The starting design was a 70-residue minibinder, modelled with its first two helices and their connecting loop lying against profilin, an actin-binding protein, from Aspergillaceae.

Target sequence: MGAHSAVWQQYVDSSLMGSGQFDKAAILSPDFSGVEASSPGFTISPQEIQGIGSAFGDSTWAMQNGVTIGGEKFLAIKADDQSVYGKKGKEGVVIVRTPSCIMIGHHTEAVQTTNAAAAIEKVGDYLRGGK

Starting binder sequence: RSERERYADDLIELLEDDDVPLESLVYVVLGRLGGDFDYYRREMQRRAGELSPAARRRMRAAFREAGRRQ

Predicted structure:
Amino acid sequence: MGAHSAVWQQYVDSSLMGSGQFDKAAILSPDFSGVEASSPGFTISPQEIQGIGSAFGDSTWAMQNGVTIGGEKFLAIKADDQSVYGKKGKEGVVIVRTPSCIMIGHHTEAVQTTNAAAAIEKVGDYLRGGK
Amino acid sequence: RSERERYADDLIELLEDDDVPLESLVYVVLGRLGGDFDYYRREMQRRAGELSPAARRRMRAAFREAGRRQ
């Protein structure tokens, strides 16, 4: 638990925040039970985590409800069992599910969702063993 | 504003965003298809003047593809 959280904090700091694509990032436990690591000030509530879980479980639900993260609602523009992308104006969130964790990256209007998605999906592929 | 009107505004914004790929626009249009496909199609046609020429082309492509998959 603690050792895993320290490892996940390193992923948040180096792989996600260090990519330059995100102004905020977090990693959730793979069962959606809580936050394992986050960038400073990026608070994701239990209710928001459950909404993310619902989006991964049901693409239709994701289409209709979007995801709320940090108190902001994002319109889902992609949702399947491995990825959920959301948009709020030119800001966005890209969320990647792996067997070991759920990664969340928020990007500002200065960043294209396509580039942010490529960065976080690469980390996801690495965590899945290059799948 | 009604939920339908808010979603229509969201779609206008996405259509103008060059970073949003056509497949995502199709996904969003399909997500509104339930009982509302004809409403959104008519609404976007009615509001086509709010869209750039490029966004209008993307609108037509997205609704055509969503309708085909329906």

All structures and binding outcomes here were computed, and none came from an assay.

In binder helix 1, Tyr7 hydrogen-bonded to the backbone of target Gln64, and Leu14 rested against target Leu75, Ile77 and Lys87. In the loop, Asp17 formed a salt bridge with target Lys87, and Asp19 hydrogen-bonded to target Thr113 and Thr114. From helix 2, Ser24, Tyr27 and Val28 gathered around Ile77 on a target strand. Substitutions were made in the binder and carried forward only when a variant outranked the best design so far.

For the Leu14 to Gln, Asp17 to Glu and Arg32 to Tyr variant, predicted binding deteriorated sharply. The binder could not be placed reliably, so explanations rested on the old contacts. Polar glutamine probably suited target Leu75 and Ile77 less well than leucine.

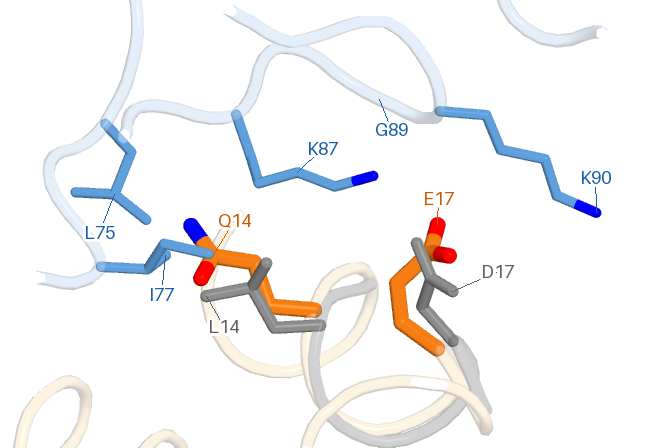
Leu14 to Gln and Asp17 to Glu overlaid on the earlier pose, with old side chains gray, new ones orange, and target residues including Leu75, Ile77 and Lys87 blue. Each close-up shows one of several predicted models, with close polar atoms joined by dashes; some don't hold up in repeat predictions, and the text doesn't count them.

The variant with Leu14 to Asn, Ser24 to Asp and Gly31 to Ser was predicted to bind far less strongly than the starting design. Its position was uncertain. Ser24 had hydrogen-bonded to the backbone of target Ile77, where burying a charged aspartate may have been costly.

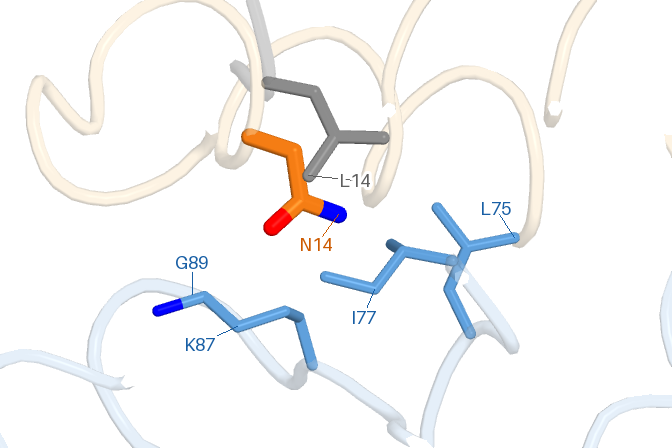
Leu14 to Asn beside target Leu75, Ile77 and Lys87.

According to the model, Tyr7 to Val, Asp17 to Phe and Asp19 to Asn greatly decreased binding. No dependable arrangement emerged. The loop gave up two negative charges, and phenylalanine could not replace the salt bridge to target Lys87, which plausibly contributed.

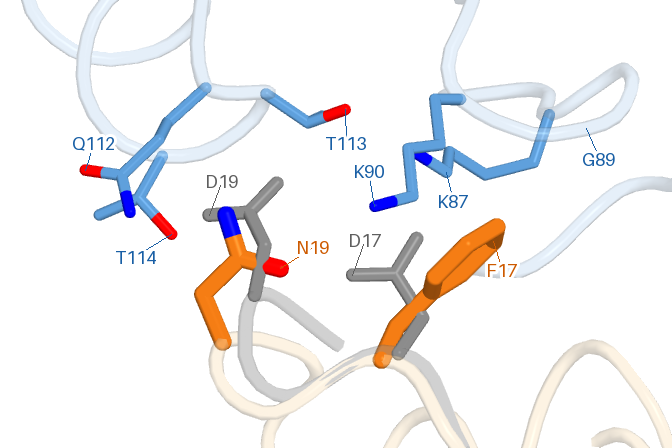
Asp19 to Asn and Asp17 to Phe on the earlier pose, near target Lys87, Thr113 and Thr114.

With Asp10 to Lys, Val20 to Asp and Arg32 to Tyr, predicted binding weakened severely. The original residues had only grazed the target, and the variant's placement was unresolved, so the contacts did not explain the loss.

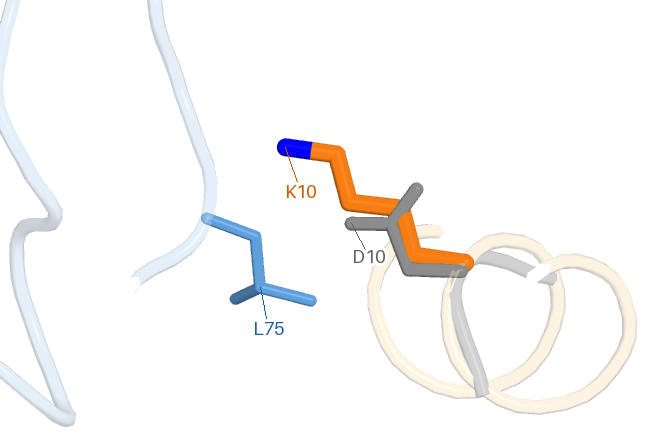
Asp10 to Lys on the earlier pose, beside target Leu75.

Asp19 to Pro, Tyr27 to Gly and Val28 to Ala weakened computed binding. The complex was poorly defined. Tyr27 had covered target Met63, Ala76, Ile77 and Lys78, so shrinking it and Val28 likely cost packing, while proline lacked aspartate's hydrogen-bonding side chain.

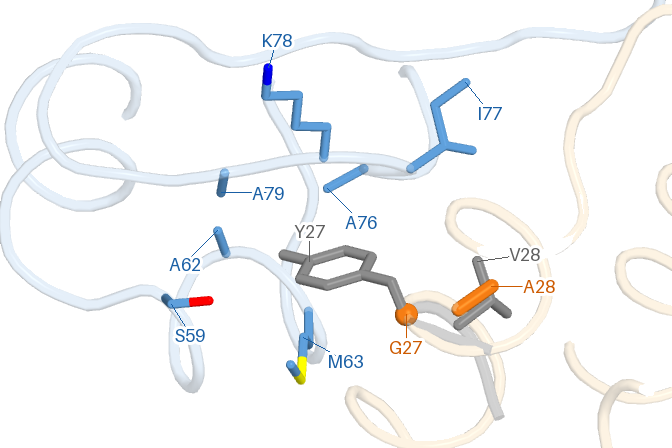
Tyr27 to Gly and Val28 to Ala on the earlier pose, facing target Met63 and Ile77.

For predicted binding, Tyr27 to Gln, Leu30 to Phe and Gly31 to Tyr were roughly neutral, and they were not kept. Gln27 only brushed the target and Phe30 made no lasting contact, but Tyr31 lay against target Thr60 and Met63, its backbone hydrogen-bonding to target Gln64. Gains at binder position 31 may have offset losses at 27.

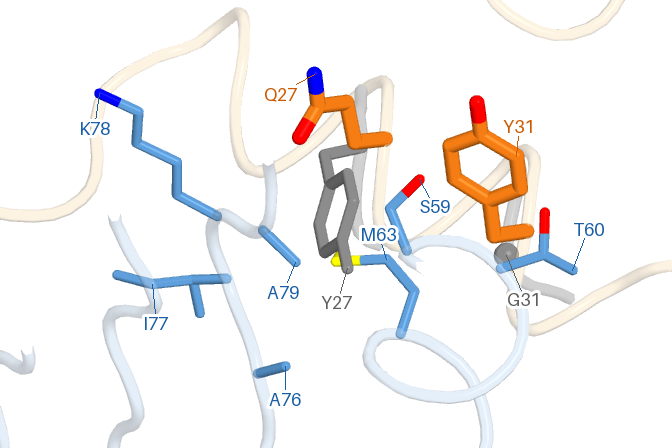
Tyr27 to Gln and Gly31 to Tyr near target Ser59, Thr60 and Met63.

For the Tyr7 to Glu, Asp10 to Tyr and Asp19 to Ser variant, modelled binding deteriorated. The new contacts were uncertain. Serine, shorter than aspartate and uncharged, probably could not reproduce its hydrogen bonds to target Thr113 and Thr114.

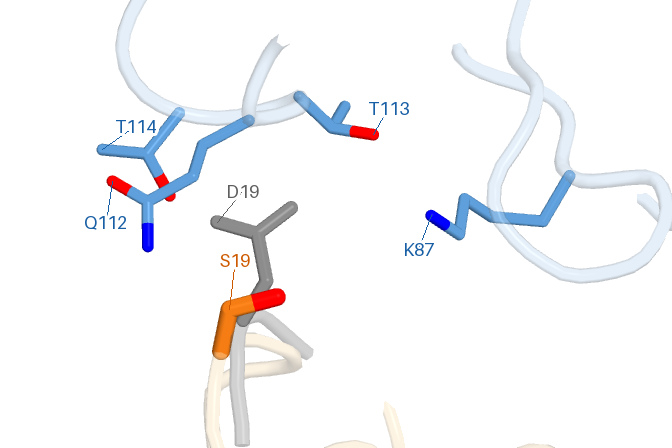
Asp19 to Ser on the earlier pose, beside target Gln112, Thr113 and Thr114.

The variant carrying Tyr27 to Glu, Gly31 to Tyr and Arg32 to Asp was expected to bind less strongly than the best design so far. It found no clear position. Tyr31 had been tolerated in another combination, so suspicion fell on the new acids in helix 2 or the loss of arginine.

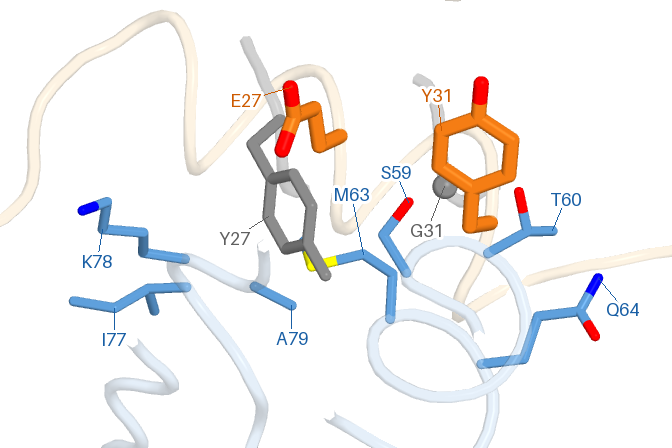
Tyr27 to Glu and Gly31 to Tyr near target Thr60, Met63 and Gln64.

In the model, Glu13 to Phe, Ser24 to Asn and Tyr27 to His decreased binding. The interface was unresolved. Asparagine may have crowded the backbone of target Ile77, which the smaller serine had approached closely.

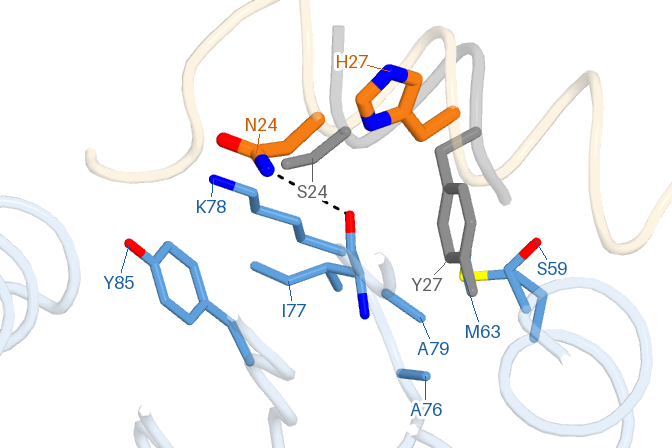
Tyr27 to His and Ser24 to Asn facing target Met63, Ile77 and Lys78.

With Tyr7 to Lys, Tyr27 to Gln and Val28 to Ile, predicted binding improved, and this became the best design so far. Lys7 lost the tyrosine's bond to target Gln64, Gln27 only skimmed target Met63, and Ile28 kept the contact with target Ile77.

The gains appeared elsewhere. Salt bridges formed from Asp17 to target Lys90 and from Asp19 to target Lys87, and Arg32 settled against target Leu75, although Leu14 drew back from target Ile77 and Lys87. The binder may have shifted to pair its acidic loop better with these lysines, but no single substitution could be credited.

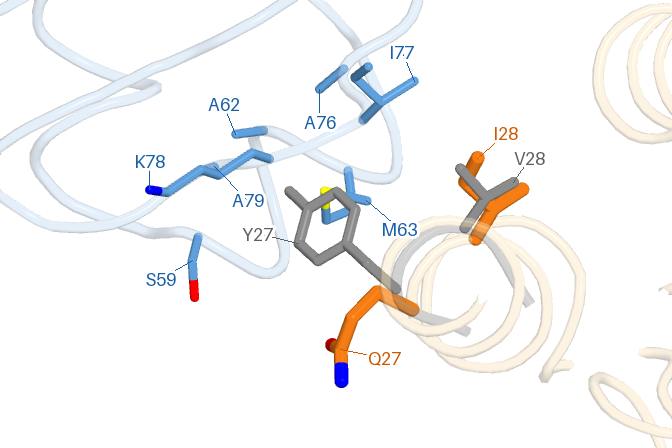
Tyr27 to Gln and Val28 to Ile near target Met63 and Ile77.

Ser24 to Met, Gln27 to Tyr and Arg32 to Leu greatly weakened predicted binding relative to this new design. No trustworthy placement remained. Tyrosine had fitted at position 27 originally, so likelier causes were methionine's bulk against target Ile77 and the removal of arginine from beside target Leu75.

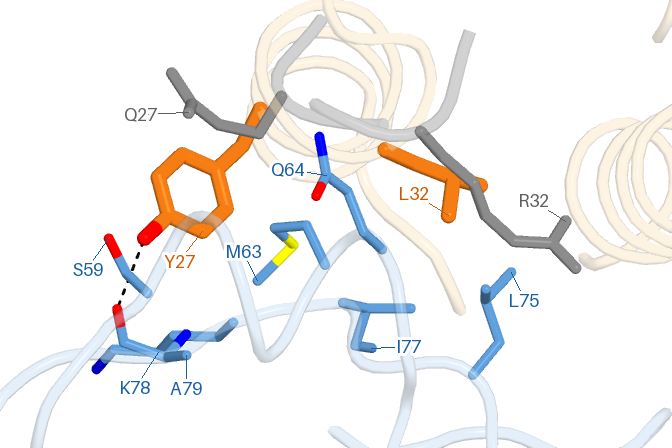
Arg32 to Leu and Gln27 to Tyr near target Met63, Gln64 and Leu75.

For computed binding, Glu13 to Ser, Asp19 to His and Val20 to Tyr were strongly detrimental. The geometry was uncertain, but histidine presumably forfeited the salt bridge to target Lys87, and tyrosine may have been too large where Val20 had touched that lysine.

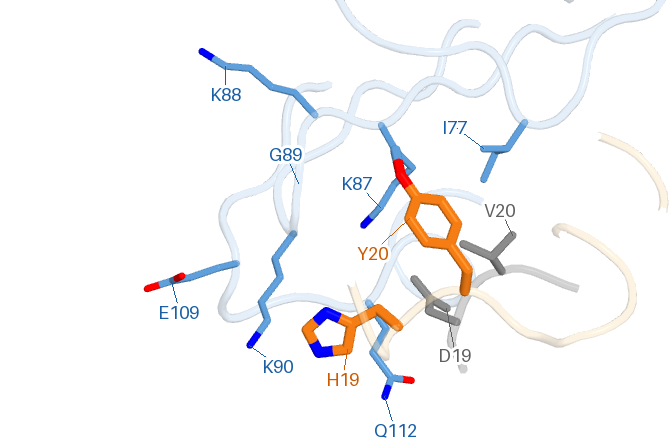
Asp19 to His and Val20 to Tyr near target Lys87, Lys90 and Gln112.

For the Glu13 to Asp, Leu14 to Lys and Ser24 to Pro variant, predicted binding fell steeply. The binder had no settled position. Proline lacked serine's hydroxyl and could have distorted helix 2, while Lys14 may have been repelled by target Lys87.

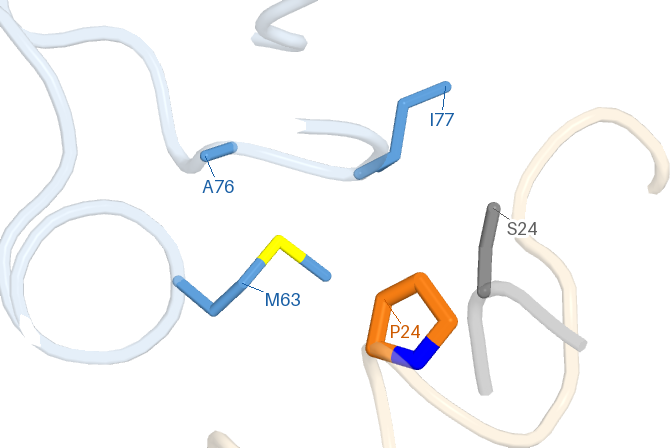
Ser24 to Pro beside target Met63, Ala76 and Ile77.

The variant with Asp10 to Phe, Asp19 to His and Ser24 to Val was predicted to bind far less strongly than the best design so far. Its contacts could not be trusted. It probably disrupted hydrogen bonding both from the loop to target Thr113 and Thr114 and from helix 2 to target Ile77.

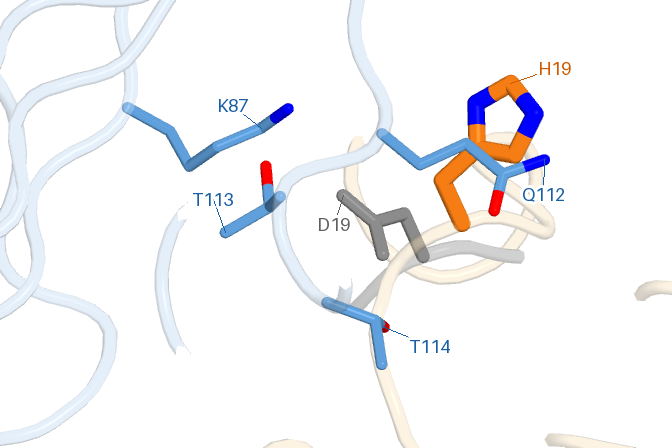
Asp19 to His near target Lys87, Thr113 and Thr114.

According to the model, Leu14 to Gln, Val20 to Asp and Gln27 to Ile decreased binding substantially. The arrangement was again doubtful. Making Leu14 and Val20 polar likely removed nonpolar cover from target Leu75 and the hydrocarbon stem of target Lys87.

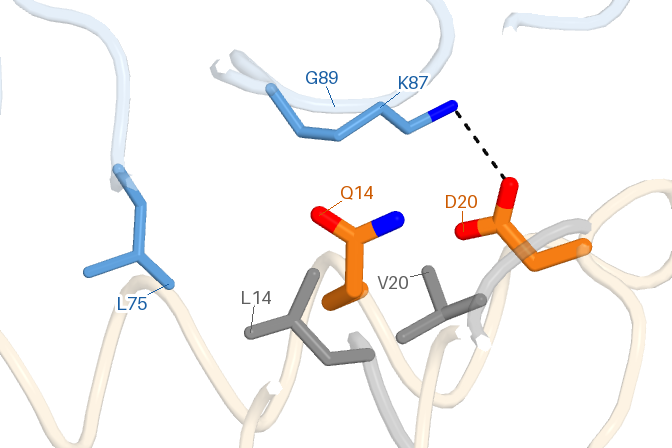
Leu14 to Gln and Val20 to Asp beside target Leu75 and Lys87.

With Leu14 to Ile, Asp19 to Asn and Val20 to Ile, expected binding weakened greatly. Even these conservative substitutions left the complex ill defined. Asparagine kept aspartate's size but could not form a salt bridge with target Lys87, suggesting that charge mattered, though either isoleucine might also have fitted poorly.

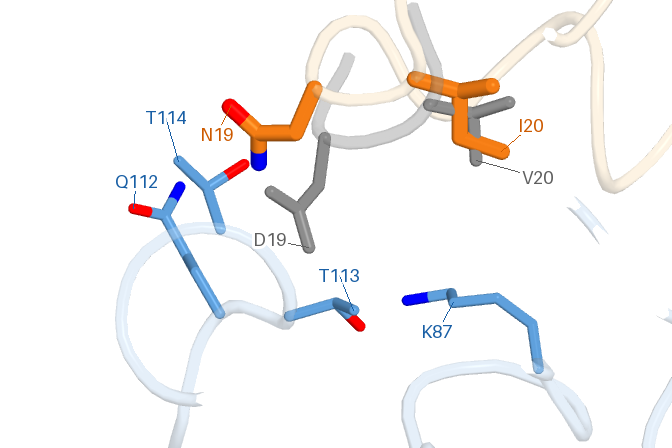
Asp19 to Asn and Val20 to Ile on the earlier pose, near target Lys87 and Thr113.

Leu14 to Phe, Asp17 to Ile and Asp19 to Ser sharply weakened modelled binding. No convincing interface formed, plausibly because the acidic partners of target Lys87 and Lys90 were removed together.

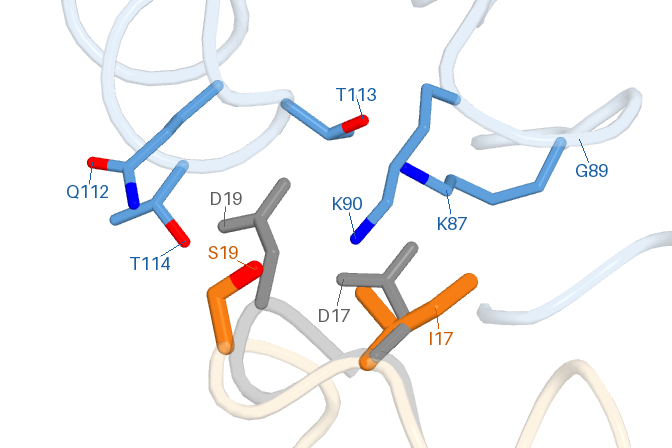
Asp19 to Ser and Asp17 to Ile on the earlier pose, near target Lys87, Lys90 and Thr114.

For predicted binding, Asp10 to Glu, Ile12 to Ala and Gly31 to Glu were strongly beneficial, and all were kept. Gly31 had hardly reached target Gln64. Glu31 hydrogen-bonded to target Ser59 and Thr60, lay against target Met63, and bonded through its own backbone to target Gln64. Gln27 gained packing with target Met63 and a hydrogen bond to the backbone of target Ala79.

Leu14 closed onto target Leu75, whereas Glu10 touched it less than Asp10 had, and position 12 stayed out of the interface. Glu31, whose carboxylate suited the target's hydroxyl groups, seemed the likeliest contributor, although it was never tested alone.

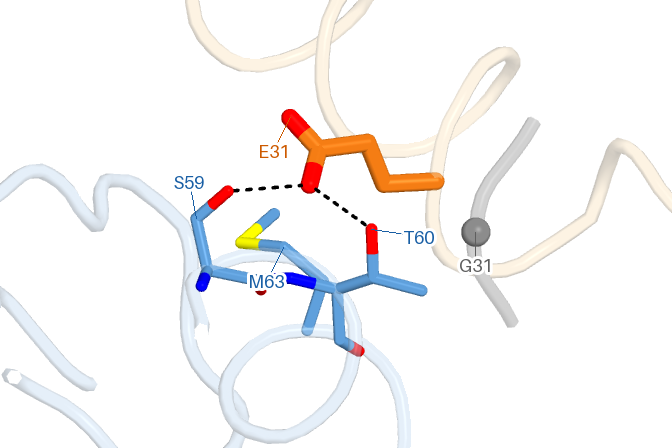
Gly31 to Glu beside target Ser59, Thr60 and Met63.

This variant was the best overall, with a confidently modelled interface and far better predicted binding than the start. It carried Tyr7 to Lys, Asp10 to Glu, Ile12 to Ala, Tyr27 to Gln, Val28 to Ile and Gly31 to Glu.

Final binder sequence: RSERERKADELAELLEDDDVPLESLVQIVLERLGGDFDYYRREMQRRAGELSPAARRRMRAAFREAGRRQ

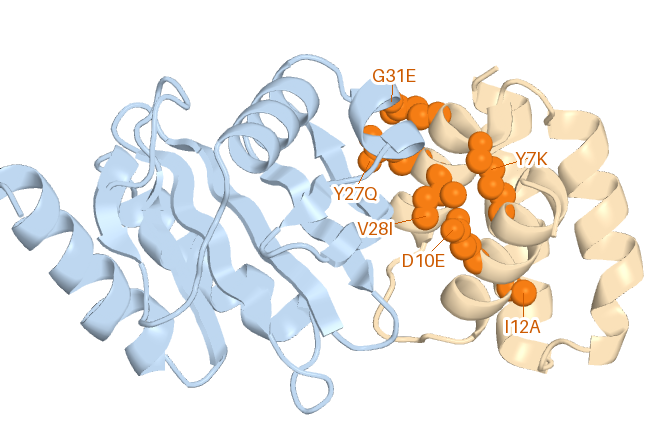
The whole final complex, with the target pale blue, the binder pale orange, and side chains that differ from the start as orange spheres.

Because substitutions always came in groups, preferences at single positions remained inferences. The predictions favored an acidic binder loop, with Asp17 pairing with target Lys87 and Lys90, and Asp19 engaging target Lys87, Thr113 and Thr114. They also favored aliphatic side chains nearby: Leu14 on target Leu75, Val20 on target Lys87, and Ile28 on target Met63 and Ile77.

Along helix 2 they favored hydrogen-bonding residues: a small Ser24 at the backbone of target Ile77, Gln27 at the backbone of target Ala79, Glu31 at target Ser59 and Thr60, and Arg32 at the backbone of target Met63 and Gln64. Tyrosine was dispensable at binder positions 7 and 27. The predictions disfavored every combination that replaced Asp17, Asp19 or Arg32, put a larger residue or proline in place of Ser24, or altered the shape or polarity of Leu14 or Val20.